An arginine stands on a loop of our target, a long, positively charged side chain right after a tyrosine, a valine and a cysteine. The target is an extensin-like C-terminal domain-containing protein from Phyllobacteriaceae, and the binder is a nanobody of 121 residues.

Target sequence: MQPAPPPRAASAAEQACRERLLTLGASFRNAEPVSDQAGCRIDHPVLVRALSPQVGLRPPALLNCSVAETAARFVRDVVAPAAARRFAQPLTALHQVSGYVCRPRNGSAKLSEHAFGNAIDLSAFELADGTRIEVGKPEGADELRFLRGVRGRACGPFKTVLGPGADADHATHFHFDLAERRGGASFCQ

Starting nanobody: QVQLVESGGGLVQPGGSLRLSCAASGISFDILGAGWYRQAPGKQRELVARSYNVFSAKYADSVKGRFTISRDNDKSTVYLQMNSLKPEDTAVYYCNILVIDLDEAKVKNSWGQGTQVTVSS

Predicted starting complex, target first:
């Protein structure tokens, strides 16, 4: 068995991502590599507790760095400003349902992007007063508009965006992932 | 160390029902996945049901439509509802819970000690 490759190129890319995460103000730590017989794998996972100094991730999510960085940047550029504009109070947390999960895609033998820490499922957005804006159960027009805006702006930064109305499996949460497609295409429903 | 406490096994007549519970405790963790496996005497352990999240589960063909896996993440407990039980369901049932240890930042795979289910007239 050959020894593990030295951490030069992968470590450099992973270090750069971690430096950008730190600049974004995320709170995270390196987690031990994940490997499973079914092919589930994260070579350099991060356990993310917060996406910014003000916005926690509850519970902490086990992710690859690219998803962690994309989520942190998305909170800074889209979600936190949208919450402030619509509700006149700060966003304080995202509630997640799944980061890493070793499973196939629904109805398929192909592994889910969650199997690589390359996806995050979000069930709710929490405001400073403790209000939870639930993805599956928005209360009133302002929450509905907030959720629609967040979902719409996720398309592009994330490459797969699914949520309520896409299918029965996503009736109560958003699914965001960084699945690679030809030409960098996005799949958003 | 994650501790798993299984309960709800026992003797039941064919056509009956049982509900297995598996409560996890002992460290600071979150559940990443959970499942039930079974092993009859002289056979290999086989998957019965696995819960990946609130909407995603996999079942062995032999139990589809009869068994339902569920979990309560707030109570760190995984359930297996077993309906329309058959003598072929007789086995030791094992809970498996995959967690992220929040203190060590490490994925850990934990198994229960097993609970006997016997389906007999």
């Amino acid at each position: 068995m050959q020894p593990a490759p030295p951490p030069r190129a992968a470590s450099a890319a992973e270090q750069a991502c971690r430096e950008r995460l730190l600049t974004l103000g995320a709170s995270f730590r390196n987690a031990e590599p994940v490997s499973d017989q079914a092919g589930c794998r994260i070579d350099h996972p991060v356990l993310v507790r917060a996406l910014s100094p003000q916005v926690g991730l509850r519970p902490p999510a086990l992710l690859n760095c690219s998803v962690a960085e994309t989520a942190a940047r998305f909170v800074r550029d889209v979600v936190a400003p949208a919450a402030a504009r619509r509700f006149a109070q700060p966003l304080t947390a995202l509630h997640q349902v799944s980061g890493y999960v070793c499973r196939p895609r629904n109805g398929s033998a192909k592994l889910s992007e969650h199997a690589f820490g390359n996806a995050i499922d979000l069930s709710a957005f929490e405001l400073a007063d403790g209000t939870r804006i639930e993805v599956g159960k928005p209360e009133g027009a302002d929450e509905l508009r907030f959720l629609r805006g967040v979902r719409g702006r996720a398309c592009g930064p994330f490459k797969t965006v699914l949520g309520p109305g896409a299918d029965a499996d996503h009736a109560t949460h958003f699914h965001f992932d960084l699945a690679e497609r030809r030409g960098g295409a996005s799949f958003c429903q | 160390q994650v501790q798993l406490v299984e309960s709800g096994g026992g003797l039941v007549q064919p056509g009956g029902s049982l509900r297995l519970s598996c409560a996890a405790s002992g460290i600071s963790f979150d559940i990443l996945g959970a499942g039930w496996y079974r092993q009859a005497p002289g056979k290999q352990r086989e998957l019965v049901a696995r819960s990946y999240n609130v909407f995603s589960a996999k079942y062995a063909d032999s139990v589809k439509g009869r068994f339902t896996i569920s979990r309560d993440n707030d109570k760190s407990t995984v359930y297996l509802q077993m309906n329309s039980l058959k003598p072929e369901d007789t086995a030791v049932y094992y809970c498996n819970i995959l967690v992220i240890d929040l203190d060590e930042a490490k994925v850990k795979n934990s198994w229960g000690q097993g609970t006997q289910v016997t389906v007999s007239s």

That arginine is the target's R103. Numbering runs sequentially along each chain, with no antibody scheme. Every structure and outcome here comes from computation, and none is measured at the bench. Each round changes the parent sequence, meaning the best binder so far.

Problem. The binder's K108, in CDR3, has no lasting contact with the target. May I ask whether K108R is bad news for binding?

Solution. No, the prediction is good news, and R108 joins the parent sequence. The arginine finds no steady partner either, so the contacts do not explain the gain.

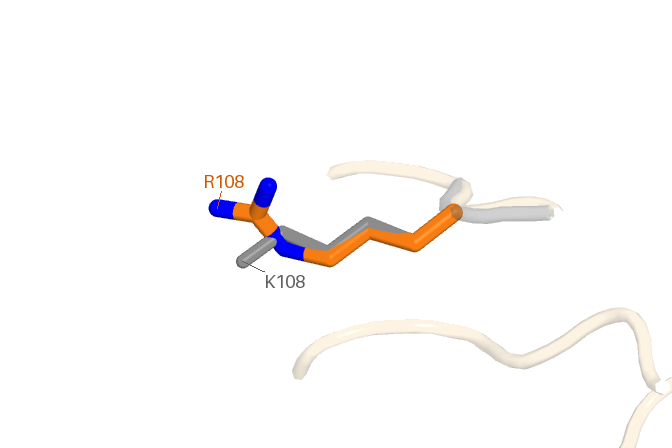
K108R, with the old side chain gray and the new one orange; target residues, blue in the close-ups, are too distant to appear here. Only one of the repeated predictions is pictured each time, with dashes for its possible hydrogen bonds; some don't hold up in repeat predictions, and the text doesn't count them.

Problem. K58 in CDR2 makes no regular contact. A105 in CDR3 rests against target R29, A31 and L47 and shares a backbone hydrogen bond with target E32. Does K58E/A105P gain or lose affinity?

Solution. It gains predicted affinity, and both changes stay. P105 keeps the alanine's contacts and E58 remains unengaged, while binder F55 leaves target H173. Proline may stiffen CDR3 in a shape that already fits, though we cannot separate the two changes.

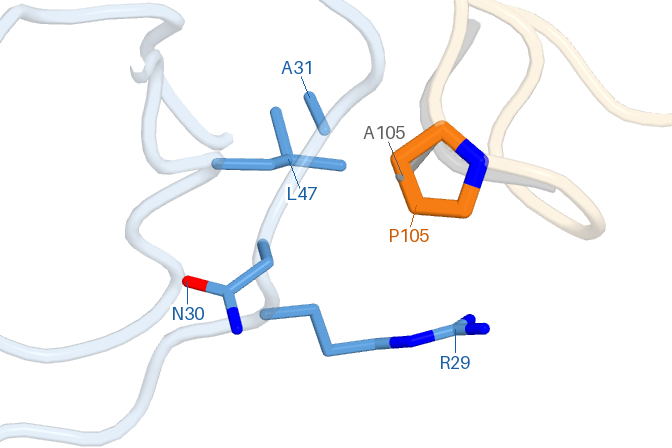
A105P beside target R29, N30, A31 and L47.

Problem. L32 in CDR1 grazes target Y100, and L102 in CDR3 has a backbone hydrogen bond to target R29. If the parent sequence acquires L32A/L102F, which way does binding move?

Solution. Downward, by the prediction, so neither is kept. F102 bonds through the backbone to target R29 and R49 and lies against L47 and P60, while A32 only brushes target Y100 and V101. Binder D30 gains target P59, but N53 loses target V97 and I100 loses target L47. Those losses may outweigh the new packing.

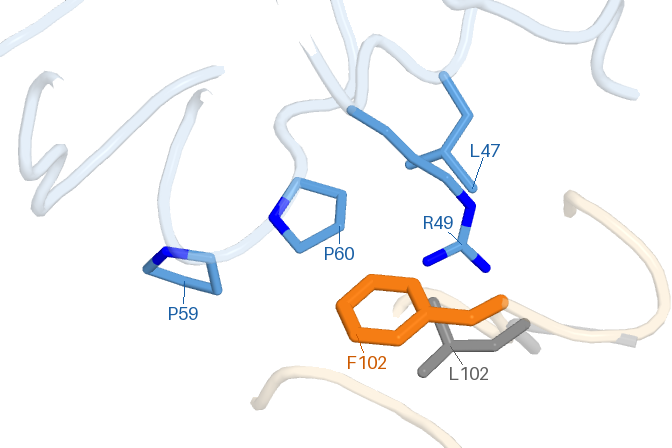
L102F among target L47, R49, P59 and P60.

Problem. In CDR3, I100 sits against target L47 and L62, and V107 skims target V34 and L62. Could I100V/V107W weaken the interaction?

Solution. Yes, it is predicted to weaken it greatly, and the parent sequence stands. The variant cannot be placed reliably on the target, so we have no contacts to read. Tryptophan may be too bulky here, and valine too short.

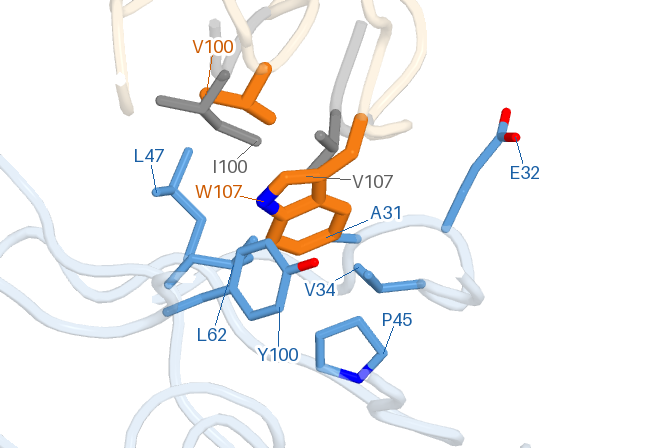
I100V/V107W laid onto the earlier pose, near target V34, L47, L62 and Y100.

Problem. D30 in CDR1 lightly touches target P59 and P60, S56 in CDR2 hydrogen-bonds to target R103, and E104 in CDR3 has no steady partner. Would you call D30V/S56D/E104R bad news for binding?

Solution. No, computed binding improves, and all three carry forward. V30 settles on target P59, D56 forms a salt bridge with target R103, and R104 stays free. Binder L102 also gains packing against target L47 and P60. Valine plausibly suits a nonpolar proline ring better than aspartate does, but no single change can claim the credit.

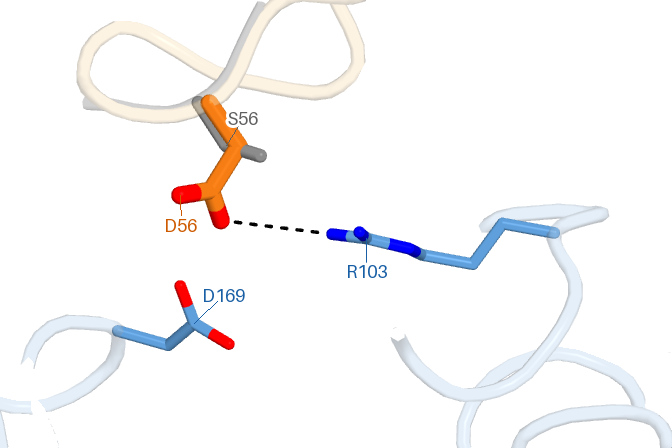
S56D with target R103 and D169.

Problem. V107 in CDR3 makes only glancing contact with target V34, L62 and Y100. Can you say whether V107S gains or loses affinity?

Solution. It loses modelled affinity, so valine stays. Serine brushes only target V34. Although binder V30 gains target P60, L102 loses its backbone bond to target R29, and K106 its salt bridge with target E32. The valine probably helps position the rest of CDR3, despite touching so little.

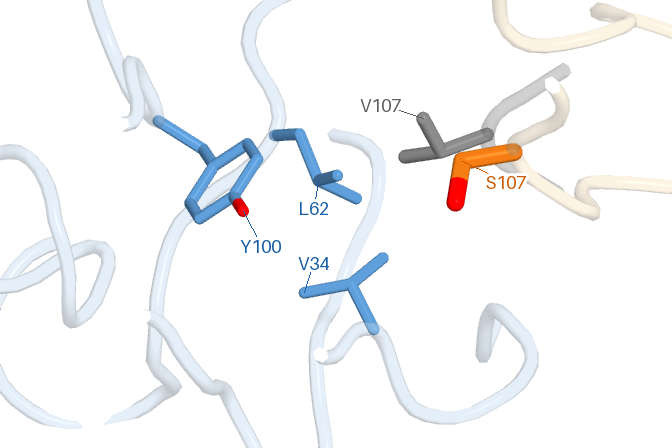
V107S near target V34, L62 and Y100.

Problem. In CDR3, L102 lies on target L47 and P60, with a backbone bond to R29, and K106 packs and pairs its charge with target E32. Suppose we make L102D/K106T: where does binding go?

Solution. It is expected to fall, and both changes are dropped. D102 keeps the backbone bond and forms a salt bridge with target R49, but gives up the leucine's packing. T106 touches target E32 without a salt bridge. Elsewhere packing is reshuffled, with binder P105 losing target L47. The new charge pair apparently fails to repay what is lost.

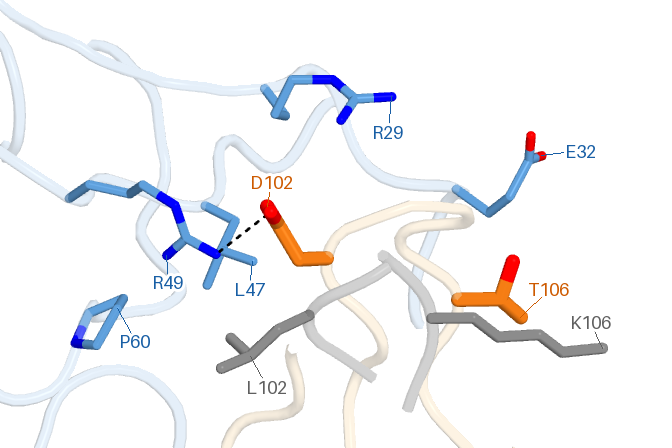
L102D/K106T with target R29, E32, L47, R49 and P60.

Problem. In CDR2, Y52 leans on target V101 and R103, and F55 on target V97 and T172. Binder L102 still holds target R29, L47 and P60. Might Y52W/F55W/L102P weaken the interaction?

Solution. Yes, the predicted loss is large, and nothing carries forward. W52 adds target C102, while W55 adds target S123, H173 and a hydrogen bond to T172. P102 loses the leucine's packing and has a backbone bond to target R49 in place of R29. Proline may distort CDR3, or the tryptophans may crowd CDR2. Extra contacts do not guarantee a better design.

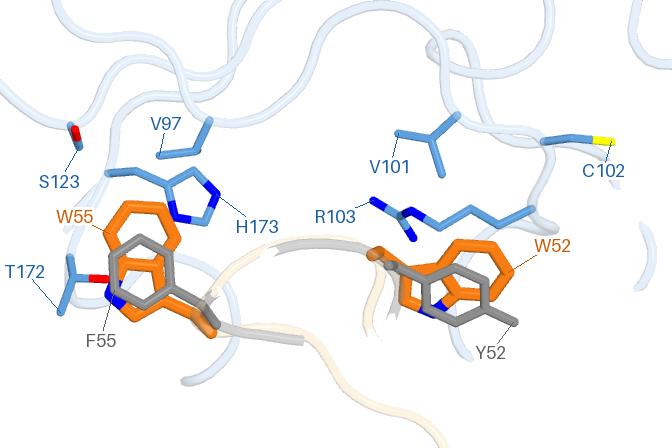
Y52W/F55W among target V97, V101, C102, R103, S123, T172 and H173.

Problem. Neither G33 in CDR1 nor L98 in CDR3 touches the target consistently. Is G33Y/L98N bad news for binding, do you think?

Solution. No, it is good news for predicted binding, and both enter the parent sequence. Y33 lies against target V101 and C102, and binder V107 now packs against target Y100. N98 has no steady contact. The tyrosine probably fills space that glycine leaves empty, although an indirect effect of N98 remains possible.

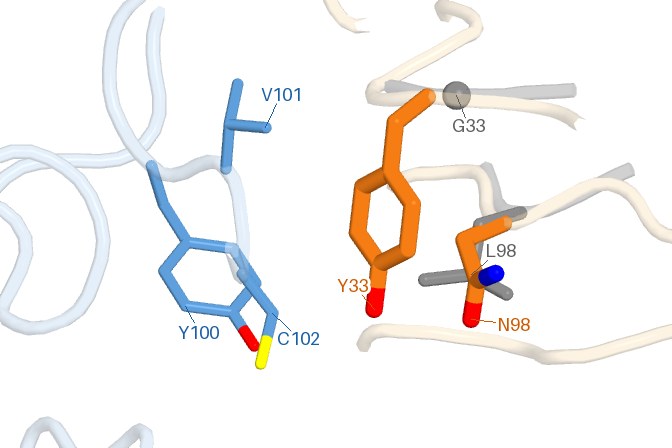
G33Y/L98N with target Y100, V101 and C102.

Problem. D56 in CDR2 forms a salt bridge with target R103 and lies near the negative target D169. Does D56S gain or lose affinity against the parent sequence?

Solution. Neither; computed affinity is about the same, and D56 stays. Serine hydrogen-bonds to target R103. The aspartate's attraction to the arginine may be offset by repulsion from D169, which suggests that the earlier gain with S56D owes more to the changes that accompany it.

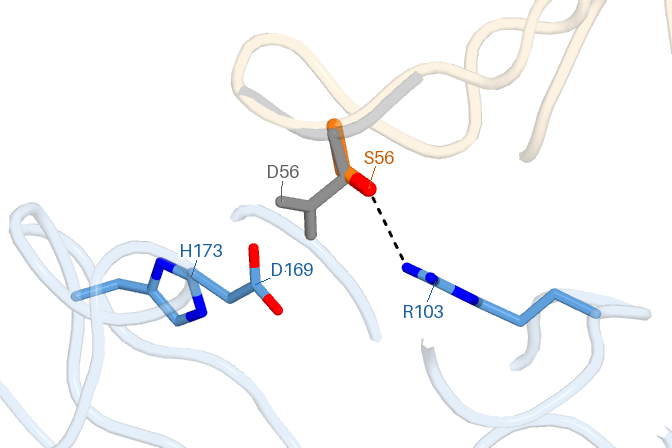
D56S beside target R103, D169 and H173.

Problem. Y33 in CDR1 covers target V101 and C102, and I100 in CDR3 spans target L47 and L62. Imagine the parent sequence with Y33P/I100V: which direction does binding take?

Solution. Downward in the prediction, so we keep the parent sequence. P33 reaches only target V101, and V100 only target L62. Each smaller side chain loses a packing partner, which likely explains the decline, though their shares are unknown.

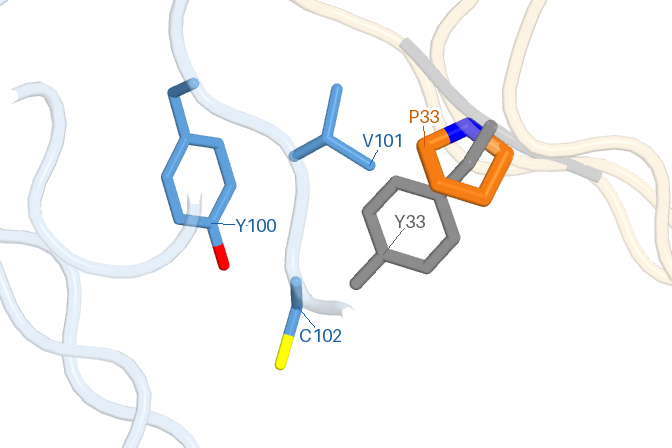
Y33P next to target Y100, V101 and C102.

Problem. In CDR1, V30 rests on target P59 and L32 on target Y100. Could V30M/L32F loosen the interaction?

Solution. Yes, modelled binding weakens, and the pair is set aside. M30 adds target P60, F32 adds target L62 and V101, and binder V107 gains target V34. But binder Y33, Y52 and I100 lose target C102, V101 and L47, respectively. The larger side chains seem to win their contacts by displacing their neighbours.

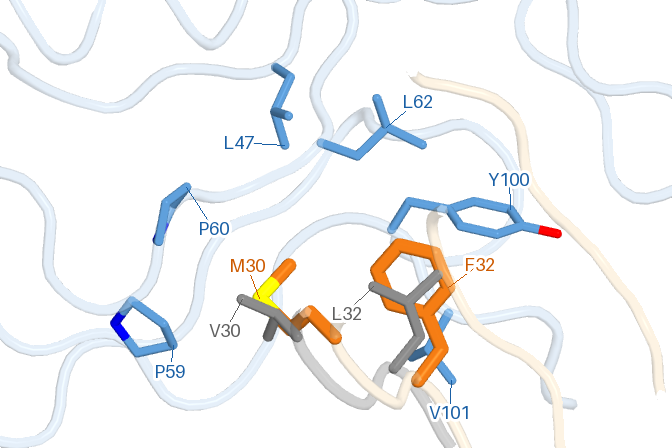
V30M/L32F among target L47, P59, P60, L62, Y100 and V101.

Problem. The ring of F55 in CDR2 meets target V97 and T172. May I ask if F55G spells bad news for binding?

Solution. No, the predicted news is neither good nor bad, and F55 is retained. Glycine has no steady contact, and binder Y33 loses its packing. Binder N53 trades packing on target V97 for a hydrogen bond to its backbone, while V54 picks up target V97 and a backbone bond to target R103. CDR2 appears to rearrange enough to compensate.

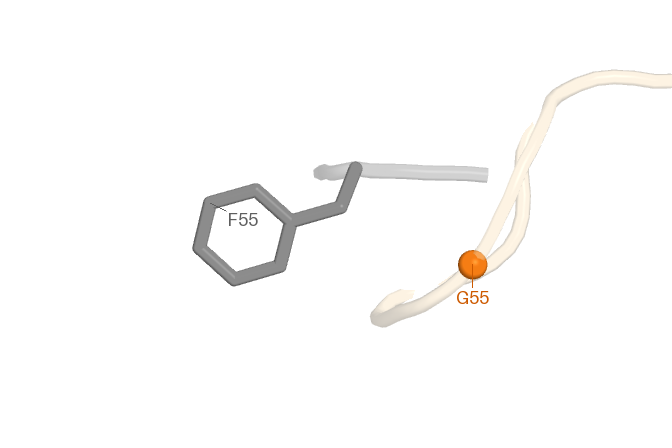
F55G, with the old binder laid onto the new pose and no target residue near enough to draw.

Problem. L32 in CDR1 lies against target Y100. P105 in CDR3 nestles among target R29, A31 and L47, with its backbone bonded to E32. Would you expect L32N/P105S to gain or lose affinity?

Solution. It loses a great deal of predicted affinity and is discarded. N32 still meets target Y100. S105 keeps the backbone bond but packs only against target A31. Binder Y33 also loses target C102, and L102 its bond to target R29. A looser CDR3 and a polar side chain in a nonpolar spot may both contribute.

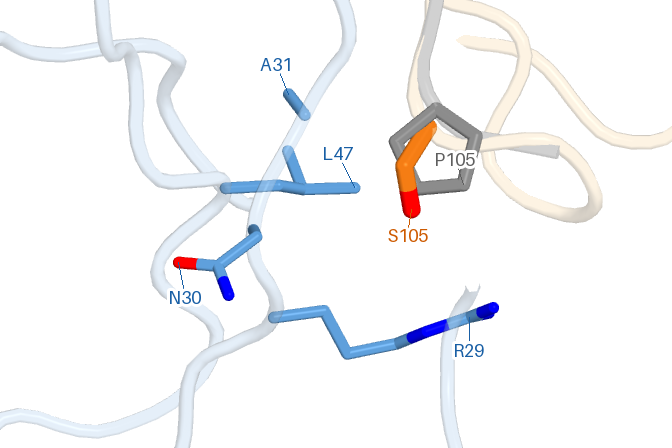
P105S beside target R29, N30, A31 and L47.

Problem. In CDR2, Y52 contacts target V101 and R103, and F55 contacts target V97 and T172. If the parent sequence takes on Y52D/F55W, how does binding move?

Solution. Computed binding moves down, and the parent sequence is unchanged. D52 forms a salt bridge with target R103 but loses V101, while binder D56 loses its own bridge to that arginine. W55 finds no steady contact. The variant seems merely to relocate a salt bridge while surrendering aromatic packing.

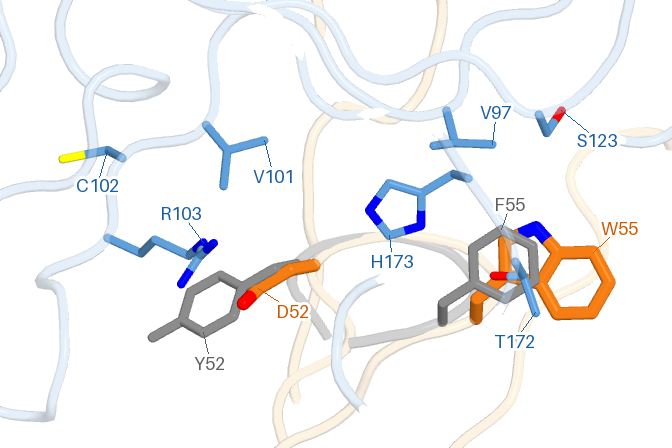
Y52D/F55W with target V97, V101, R103 and T172.

The best design overall carries D30V/G33Y/S56D/K58E/L98N/E104R/A105P/K108R. It is predicted to bind far better than the starting nanobody, and its interface is modelled with confidence.

Final nanobody: QVQLVESGGGLVQPGGSLRLSCAASGISFVILYAGWYRQAPGKQRELVARSYNVFDAEYADSVKGRFTISRDNDKSTVYLQMNSLKPEDTAVYYCNINVIDLDRPKVRNSWGQGTQVTVSS

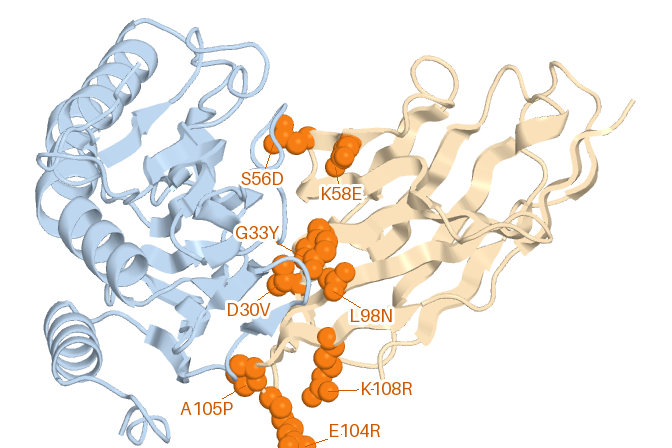
The whole final complex, with the target pale blue, the binder pale orange and side chains that differ from the start as orange spheres.

So what does this target want from a binder? In CDR3, the predictions favor moderately sized nonpolar side chains: I100, L102 and P105 around target L47, and V107 against target Y100. Backbone hydrogen bonds tie this loop to target R29, E32 and R49, and binder K106 adds a salt bridge to E32.

In CDR1 and CDR2, they favor aliphatic V30 and L32 on target P59 and Y100, and aromatic Y33 and Y52 along the target loop from V101 to R103. Binder position 56 can meet that arginine with either aspartate or serine, and position 55 can do without its ring.

They disfavor designs that add bulk at binder positions 30, 32, 52, 55, 102 or 107, shorten I100, or put polar side chains in place of the packing residues. Most of those warnings come from combined changes, and only V107S is tested alone. Above all, the predictions favor new contacts that leave the neighbouring ones intact.